Q: A tyrosine on one of the target's helices marks this site. What is the target, and what binder faces it?

A: The target is a Rha family transcriptional regulator, or possibly one domain of it, and the binder is a nanobody. All structures and changes in binding here come from prediction, not measurement.

Q: Here is the target: MKALNKAIKAAGSARALALKLGVSPMTVSYWQSRSSGVVPAERVISIFQITGVTPHELRPDLYPSPSDGVADVKQL

And the starting nanobody: QVQLVESGGGLVQPGGRLRLSCAASGFTSSIPIMQWYRQSPGTERELVAAILIDSGNTDYGDSVKGRFTISRDNAKTTVYLEMNSLKPEDTATYYCSAETPLSTYWGRGTQVTVSS

In silico complex, binder last:
Amino acid sequence: MKALNKAIKAAGSARALALKLGVSPMTVSYWQSRSSGVVPAERVISIFQITGVTPHELRPDLYPSPSDGVADVKQL
Amino acid sequence: QVQLVESGGGLVQPGGRLRLSCAASGFTSSIPIMQWYRQSPGTERELVAAILIDSGNTDYGDSVKGRFTISRDNAKTTVYLEMNSLKPEDTATYYCSAETPLSTYWGRGTQVTVSS
């Protein structure tokens, strides 16, 4: 199961996630199919803020601990 | 080293036209998605146009549909934004963006000002 699929479900649809992120639905579709569910590093925090899917779940290579990146959301 | 360099911005009267260019360099593989965003002071960055580089499929923000066209060169390293029927509301810094599987890259932006 890819973290991106969790994020899409939490947003309601791939299109809903795209609208909330400010990207084209073509971009989210690309992440699903051609990127194997891996999202760009710069999108991780926004996806977390929108969906609650954690940075660790989205990019464990960049956020190796479950609490990594969670403090970034609380810092305005 | 990865670079996105925008050009073509400037001052233009309402109803005018401009063509923006974005040259991509330093990428080790083809870029799947290139995009234009814009931002006015005090607002959030807004998607203007996107293109899937391999297929040529395009998408546009609602406020620019029918007036703006995104395209790419044959080498697929430069994208363009053809802006027609420009309005004062189109005044913004326009940013080129490249979306790769692992990262999003941004240019420094080019200013477009639509004013009498």

How do they meet?

A: Numbering each chain sequentially, the binder's CDR1 lies against target Thr27 and Tyr30. CDR2 and the framework cover target Gly22 to Met26, while CDR3 reaches target Pro40 to Arg43 and Arg59. Every change is made in the binder and judged against the incumbent, the best design so far.

Q: How is Asp59→Thr classified: affinity-enhancing, affinity-reducing or neutral?

A: Affinity-reducing, by prediction. In CDR2, Asp59 hydrogen-bonds to target Ser24 and rests against it and Met26. The variant has no reliable placement, but the shorter reach and lost charge of threonine may weaken that bond.

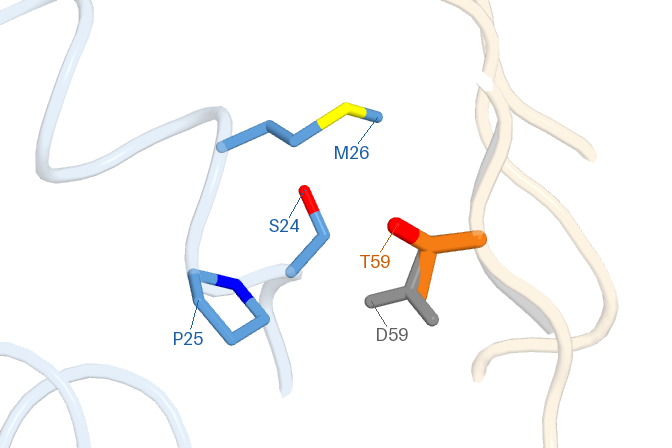
Asp59→Thr beside target Ser24, Pro25 and Met26, with the old side chain gray, the new one orange and the target's residues blue. These views use one predicted model apiece and draw its polar contacts as dashes; the discussion ignores those that don't recur across predictions.

Q: Suppose Pro101→Leu were present. Would the nanobody become a poorer binder?

A: No, it is predicted to be about as good as before. This CDR3 proline only grazes target Tyr30, Ser35 and Val38 to Pro40. Where leucine would sit is uncertain, and the incumbent stays.

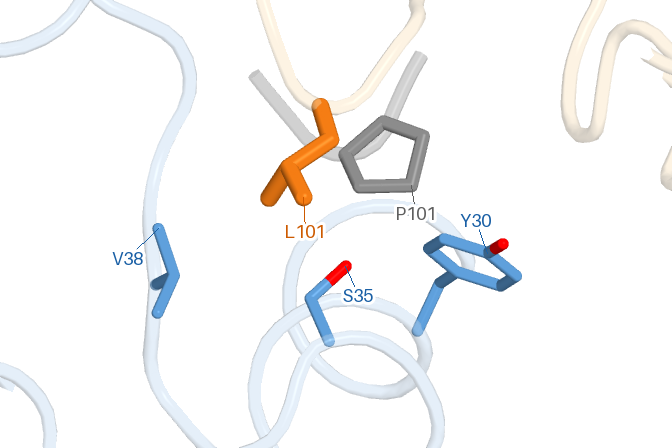
Pro101→Leu near target Tyr30, Ser35 and Val38.

Q: Would Glu99→Ala leave the nanobody binding any differently?

A: Yes, more weakly in the prediction. Glu99 in CDR3 forms a salt bridge with target Arg43 and lies against Thr27 and Pro40. The variant's geometry is unresolved, but alanine cannot make that bridge, which probably explains the loss.

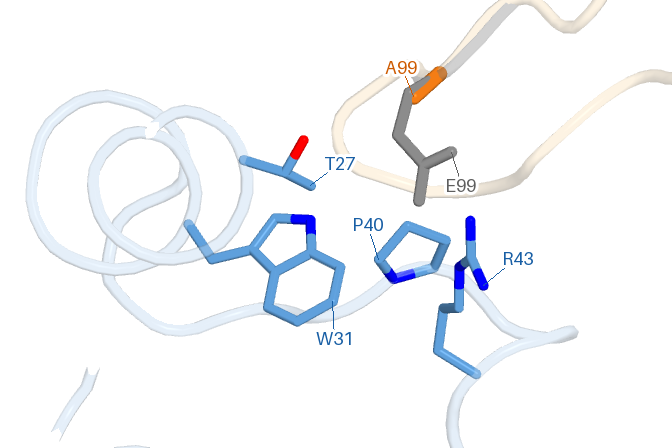
Glu99→Ala laid onto the earlier design's pose, with target Thr27, Trp31, Pro40 and Arg43.

Q: Does Leu52→Trp improve binding?

A: No, it makes predicted binding worse. Leu52 in CDR2 makes a hydrophobic contact with target Met26. Tryptophan may be too bulky here, though no dependable structure emerges to show it.

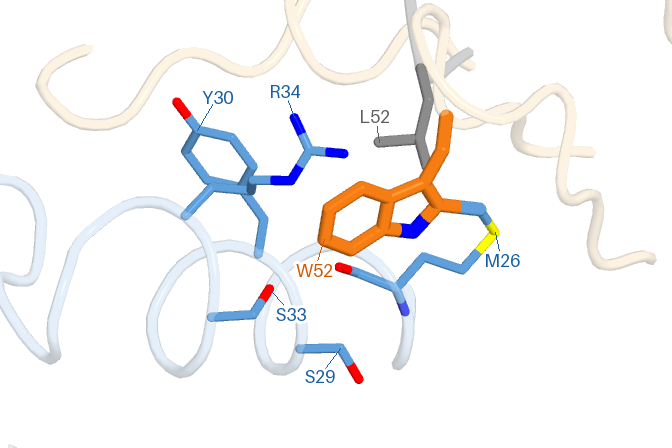
Leu52→Trp near target Met26, Tyr30 and Arg34.

Q: Is Leu102→Phe a neutral change?

A: Yes, neutral as modelled. The backbone of Leu102 in CDR3 hydrogen-bonds to the backbone of target Ala41 and to target Arg59. Phenylalanine keeps the Ala41 bond, loses the other and leans on Val38, apparently an even trade.

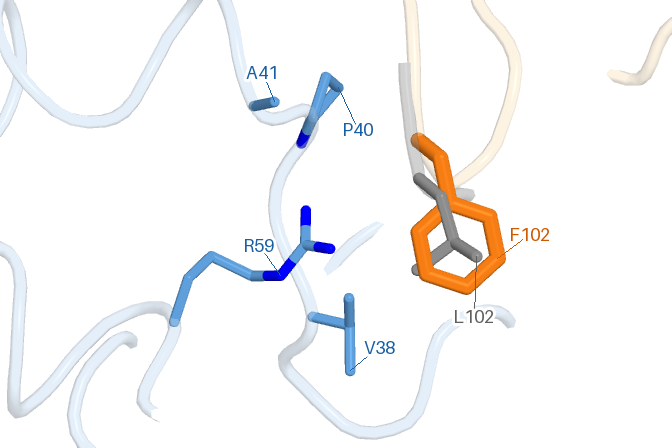
Leu102→Phe with target Val38, Pro40, Ala41 and Arg59.

Q: Is Thr104→Asn affinity-enhancing, affinity-reducing or neutral?

A: Neutral, by prediction. Thr104 in CDR3 sits against target Glu42 and bonds to it through the backbone. Asparagine only brushes Glu42 and Arg43, so the threonine's contacts seem to be worth little.

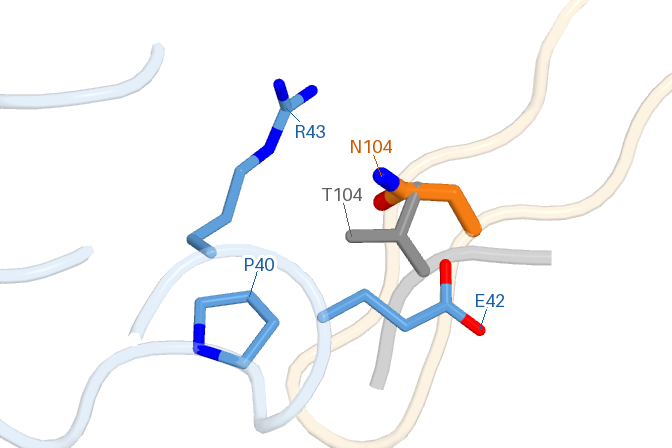
Thr104→Asn beside target Pro40, Glu42 and Arg43.

Q: With Asp59→Arg present, would this be a poorer binder?

A: Yes, a poorer one is predicted, and its placement is uncertain. Arginine puts a long, positive side chain where aspartate meets target Ser24 and Met26. Like threonine, it lacks the carboxylate that presumably suits the serine's hydroxyl.

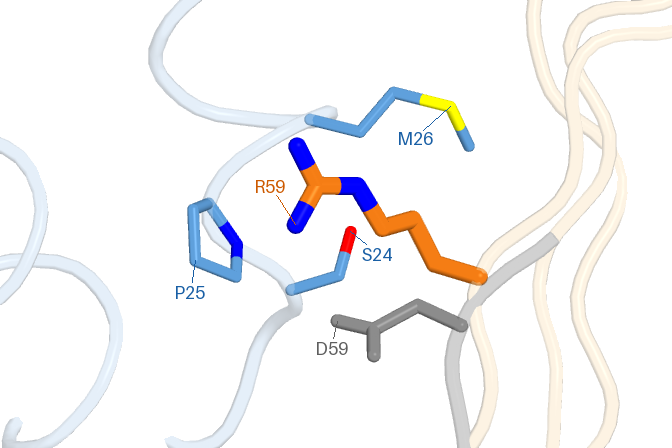
Asp59→Arg beside target Ser24, Pro25 and Met26.

Q: Would Pro101→Gly make it bind any differently from the incumbent?

A: No, essentially no differently in the model. Glycine skims the same target residues as proline, although binder Asp59 slips off target Met26. With leucine also neutral, this side chain appears to contribute little.

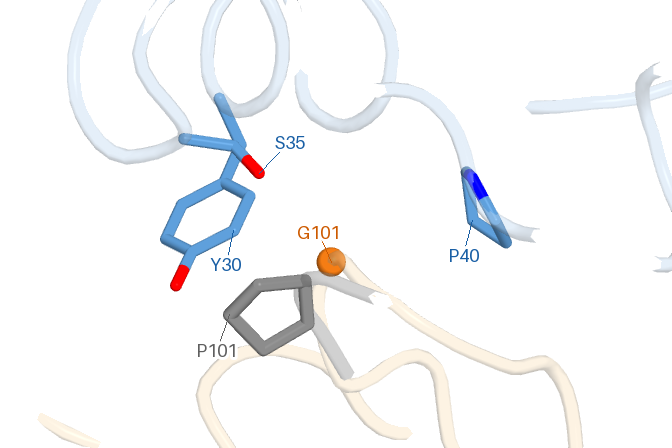
Pro101→Gly near target Tyr30, Ser35 and Pro40.

Q: Does Leu52→Phe improve binding?

A: No, the computed effect is roughly neutral. Phenylalanine keeps leucine's contact with target Met26 and also reaches Tyr30. A single ring evidently fits, but the added contact brings no clear gain, so leucine stays.

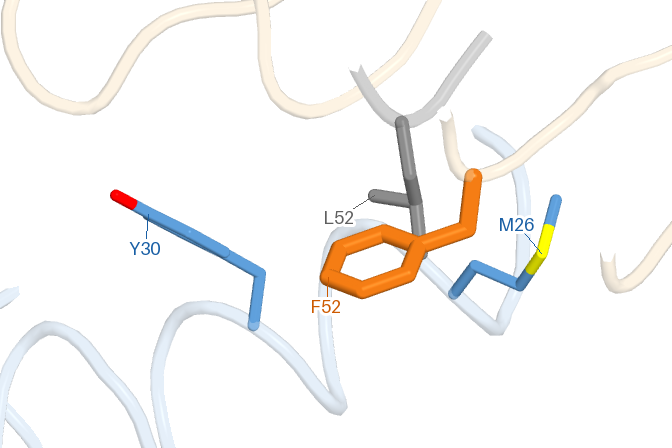
Leu52→Phe with target Met26 and Tyr30.

Q: Is Thr104→Leu neutral as far as binding goes?

A: No, it is predicted to be beneficial, and the variant becomes the incumbent. Leucine keeps the backbone bond and the contact with target Glu42. Meanwhile, binder Glu99 gains a hydrogen bond to target Trp31 and loses its contact with Thr27. The benefit may come from that shift, or from leucine fitting the nonpolar stem of Glu42 better.

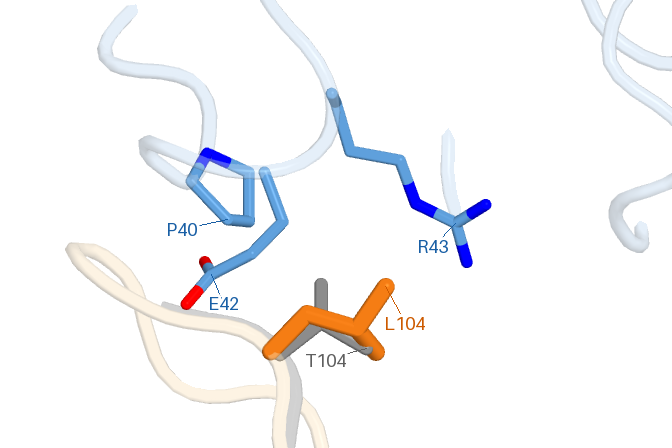
Thr104→Leu beside target Pro40, Glu42 and Arg43.

Q: How would you classify Leu104→Tyr?

A: As affinity-reducing in the prediction. The variant cannot be placed with confidence. A large, rigid ring may not fit where leucine lies along target Glu42.

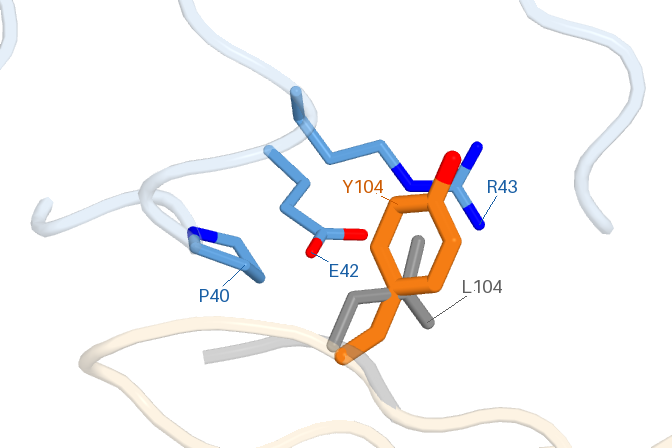
Leu104→Tyr beside target Pro40, Glu42 and Arg43.

Q: Suppose Glu99→Arg were present. Would binding suffer?

A: Yes, a far poorer binder is predicted. Glu99 now bonds to target Trp31, rests on it and Pro40, and pairs with Arg43. No trustworthy arrangement emerges for arginine, but it would probably replace attraction to Arg43 with repulsion, consistent with a larger loss than alanine caused.

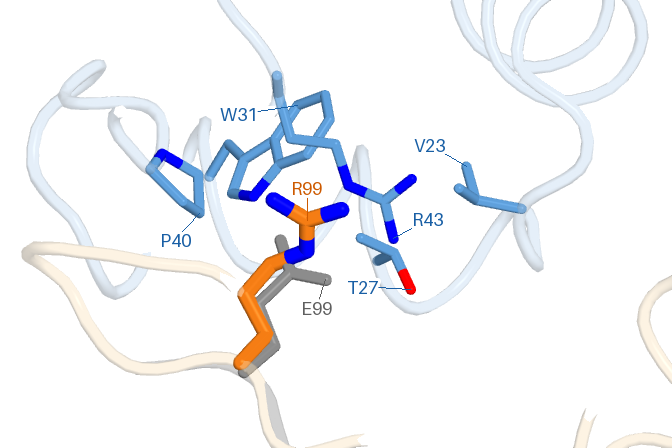
Glu99→Arg laid onto the earlier design's pose, with target Thr27, Trp31, Pro40 and Arg43.

Q: Would Leu104→Arg leave it binding any differently?

A: Yes, much more weakly, by prediction. Leucine's neighbor is the negative target Glu42, but the positive Arg43 is also close and may repel an arginine. The variant's structure is too uncertain to confirm this.

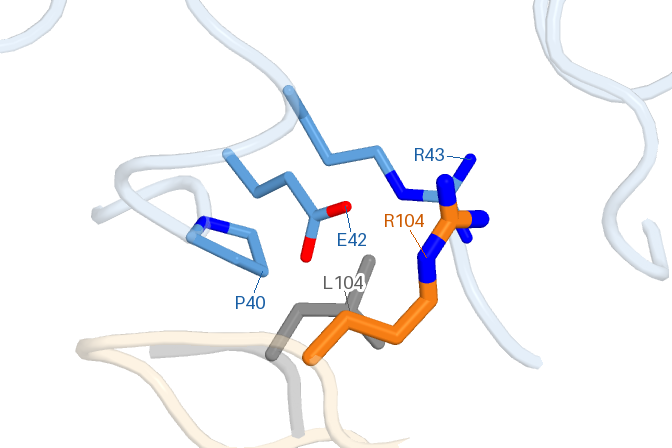
Leu104→Arg beside target Pro40, Glu42 and Arg43.

Q: Does Ser103→Arg improve binding?

A: Yes, predicted binding improves greatly, making this the new incumbent. Ser103 in CDR3 hydrogen-bonded to target Glu42 at the start, but with Leu104 in place it only brushes Pro40, Ala41 and Glu42. Arginine lies along Glu42 and forms a salt bridge with it. That pairing likely drives the gain, even though binder Pro101 loses contact with target Tyr30.

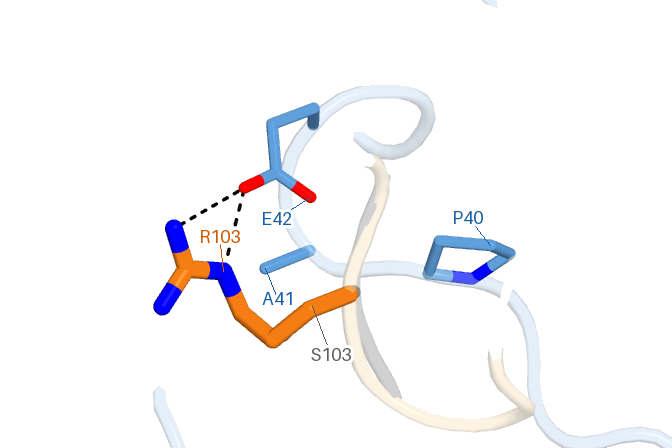
Ser103→Arg with target Pro40, Ala41 and Glu42.

Q: Is Leu52→Ile a neutral change?

A: No, it is modelled as detrimental. Both isomers touch target Met26, so the contacts do not explain the difference. Branching next to the backbone may fit less well than the shape of leucine or phenylalanine.

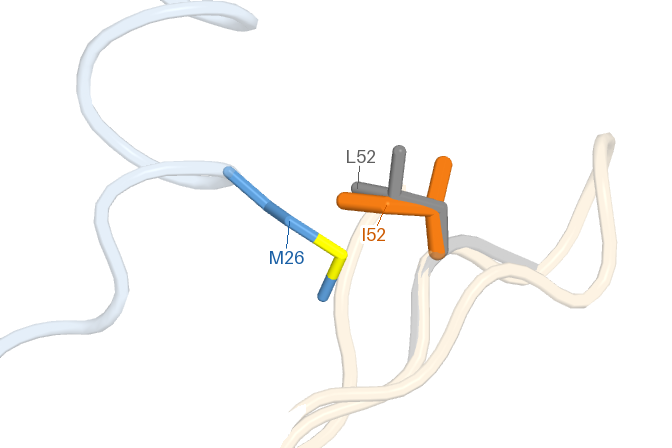
Leu52→Ile beside target Met26.

Q: Does Leu102→Ser count as affinity-enhancing, affinity-reducing or neutral?

A: Affinity-reducing, as computed. The backbone bonds to target Ala41 and Arg59 both survive, so they do not account for it. Since phenylalanine is tolerated, hydrophobic bulk may matter here.

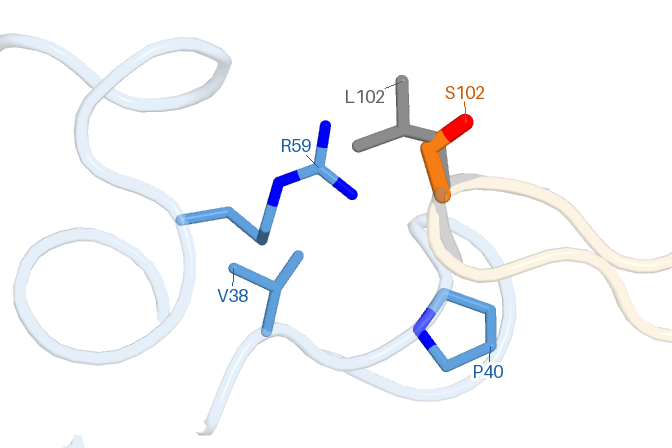
Leu102→Ser near target Val38, Pro40 and Arg59.

Q: If Leu104→Ile were present, would the nanobody be a poorer binder?

A: Yes, far poorer in the prediction. Isoleucine keeps the backbone bond to target Glu42, touches Glu42 and Arg43 as leucine now does, and adds Pro40. Binder Asp54 even gains a salt bridge to target Arg34, and binder Pro101 returns to Tyr30. These contacts leave the loss unexplained, though the side chain's exact shape may matter.

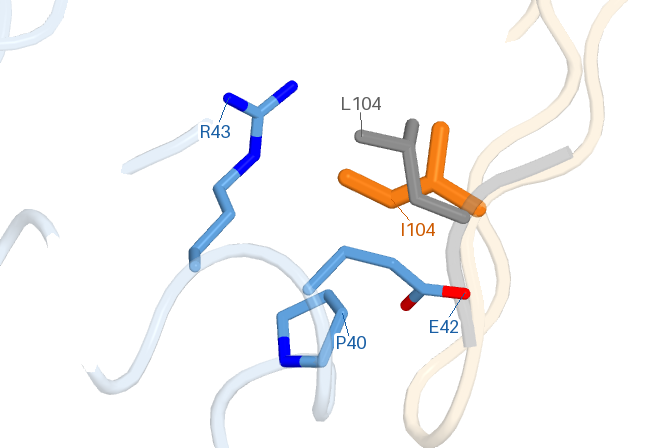
Leu104→Ile beside target Pro40, Glu42 and Arg43.

Q: Would Pro32→Val leave it binding any differently from the incumbent?

A: Yes, more strongly by prediction, and it takes over as incumbent. In CDR1, both proline and valine sit against target Tyr30, so no new contact explains the gain. Valine may meet the ring better, or let the loop relax.

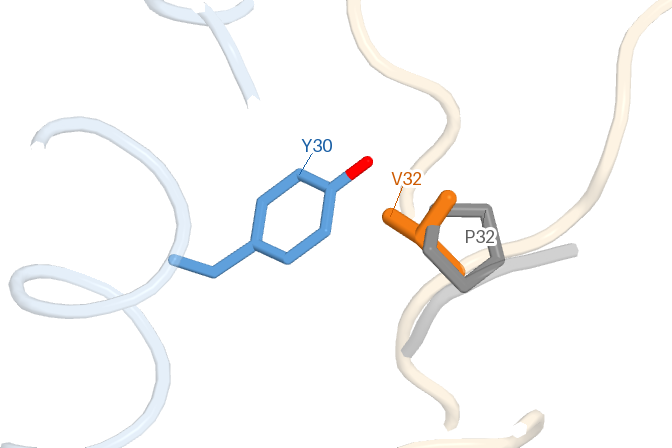
Pro32→Val beside target Tyr30.

Q: Does Leu102→Pro improve binding?

A: No, it is predicted to make binding worse. Proline retains the backbone bonds to target Ala41 and Arg59 and adds side-by-side contact with the latter, but binder Glu99 loses touch with target Pro40. Like serine, proline is smaller than leucine, and its ring may also distort CDR3.

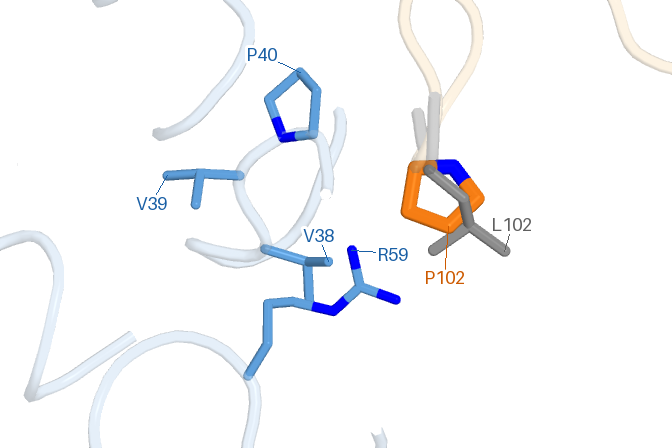
Leu102→Pro with target Val38, Val39, Pro40 and Arg59.

Q: Which design comes out best overall?

A: The one carrying Thr104→Leu, Ser103→Arg and Pro32→Val. It is predicted to bind far better than the starting nanobody, with a confidently modelled interface.

Its sequence is: QVQLVESGGGLVQPGGRLRLSCAASGFTSSIVIMQWYRQSPGTERELVAAILIDSGNTDYGDSVKGRFTISRDNAKTTVYLEMNSLKPEDTATYYCSAETPLRLYWGRGTQVTVSS

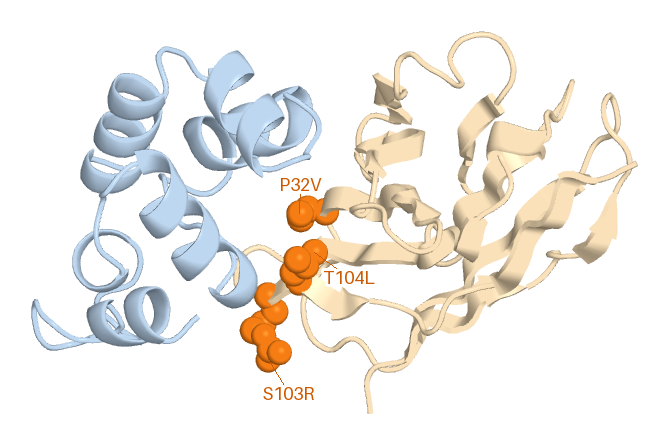
The whole final complex, with the target pale blue, the binder pale orange and the side chains that differ from the start as orange spheres.

Q: What does this target want from a binder?

A: The predictions favor complementary charges in CDR3: binder Glu99 facing target Arg43 and Trp31, and binder Arg103 facing target Glu42. Placement matters, since arginine at binder position 99 or 104 is heavily penalized. They also favor leucine at 104, against target Glu42 and Arg43, and a sizeable hydrophobic residue at 102, leucine or phenylalanine, whose backbone bonds to target Ala41.

Outside CDR3, the modelled preferences are valine at binder position 32 against target Tyr30, leucine or phenylalanine at 52 against target Met26, and aspartate at 59 for target Ser24. Binder Ile33, Tyr37 and Leu47 also contact the target but are untested, while position 101 tolerates both leucine and glycine.

The predictions argue against removing either binder acid, at 59 or 99, shrinking 102 to serine or proline, or placing tryptophan at 52 or tyrosine at 104. They also disfavor isoleucine at 52 and especially at 104, so even an isomer of leucine is no safe substitute here.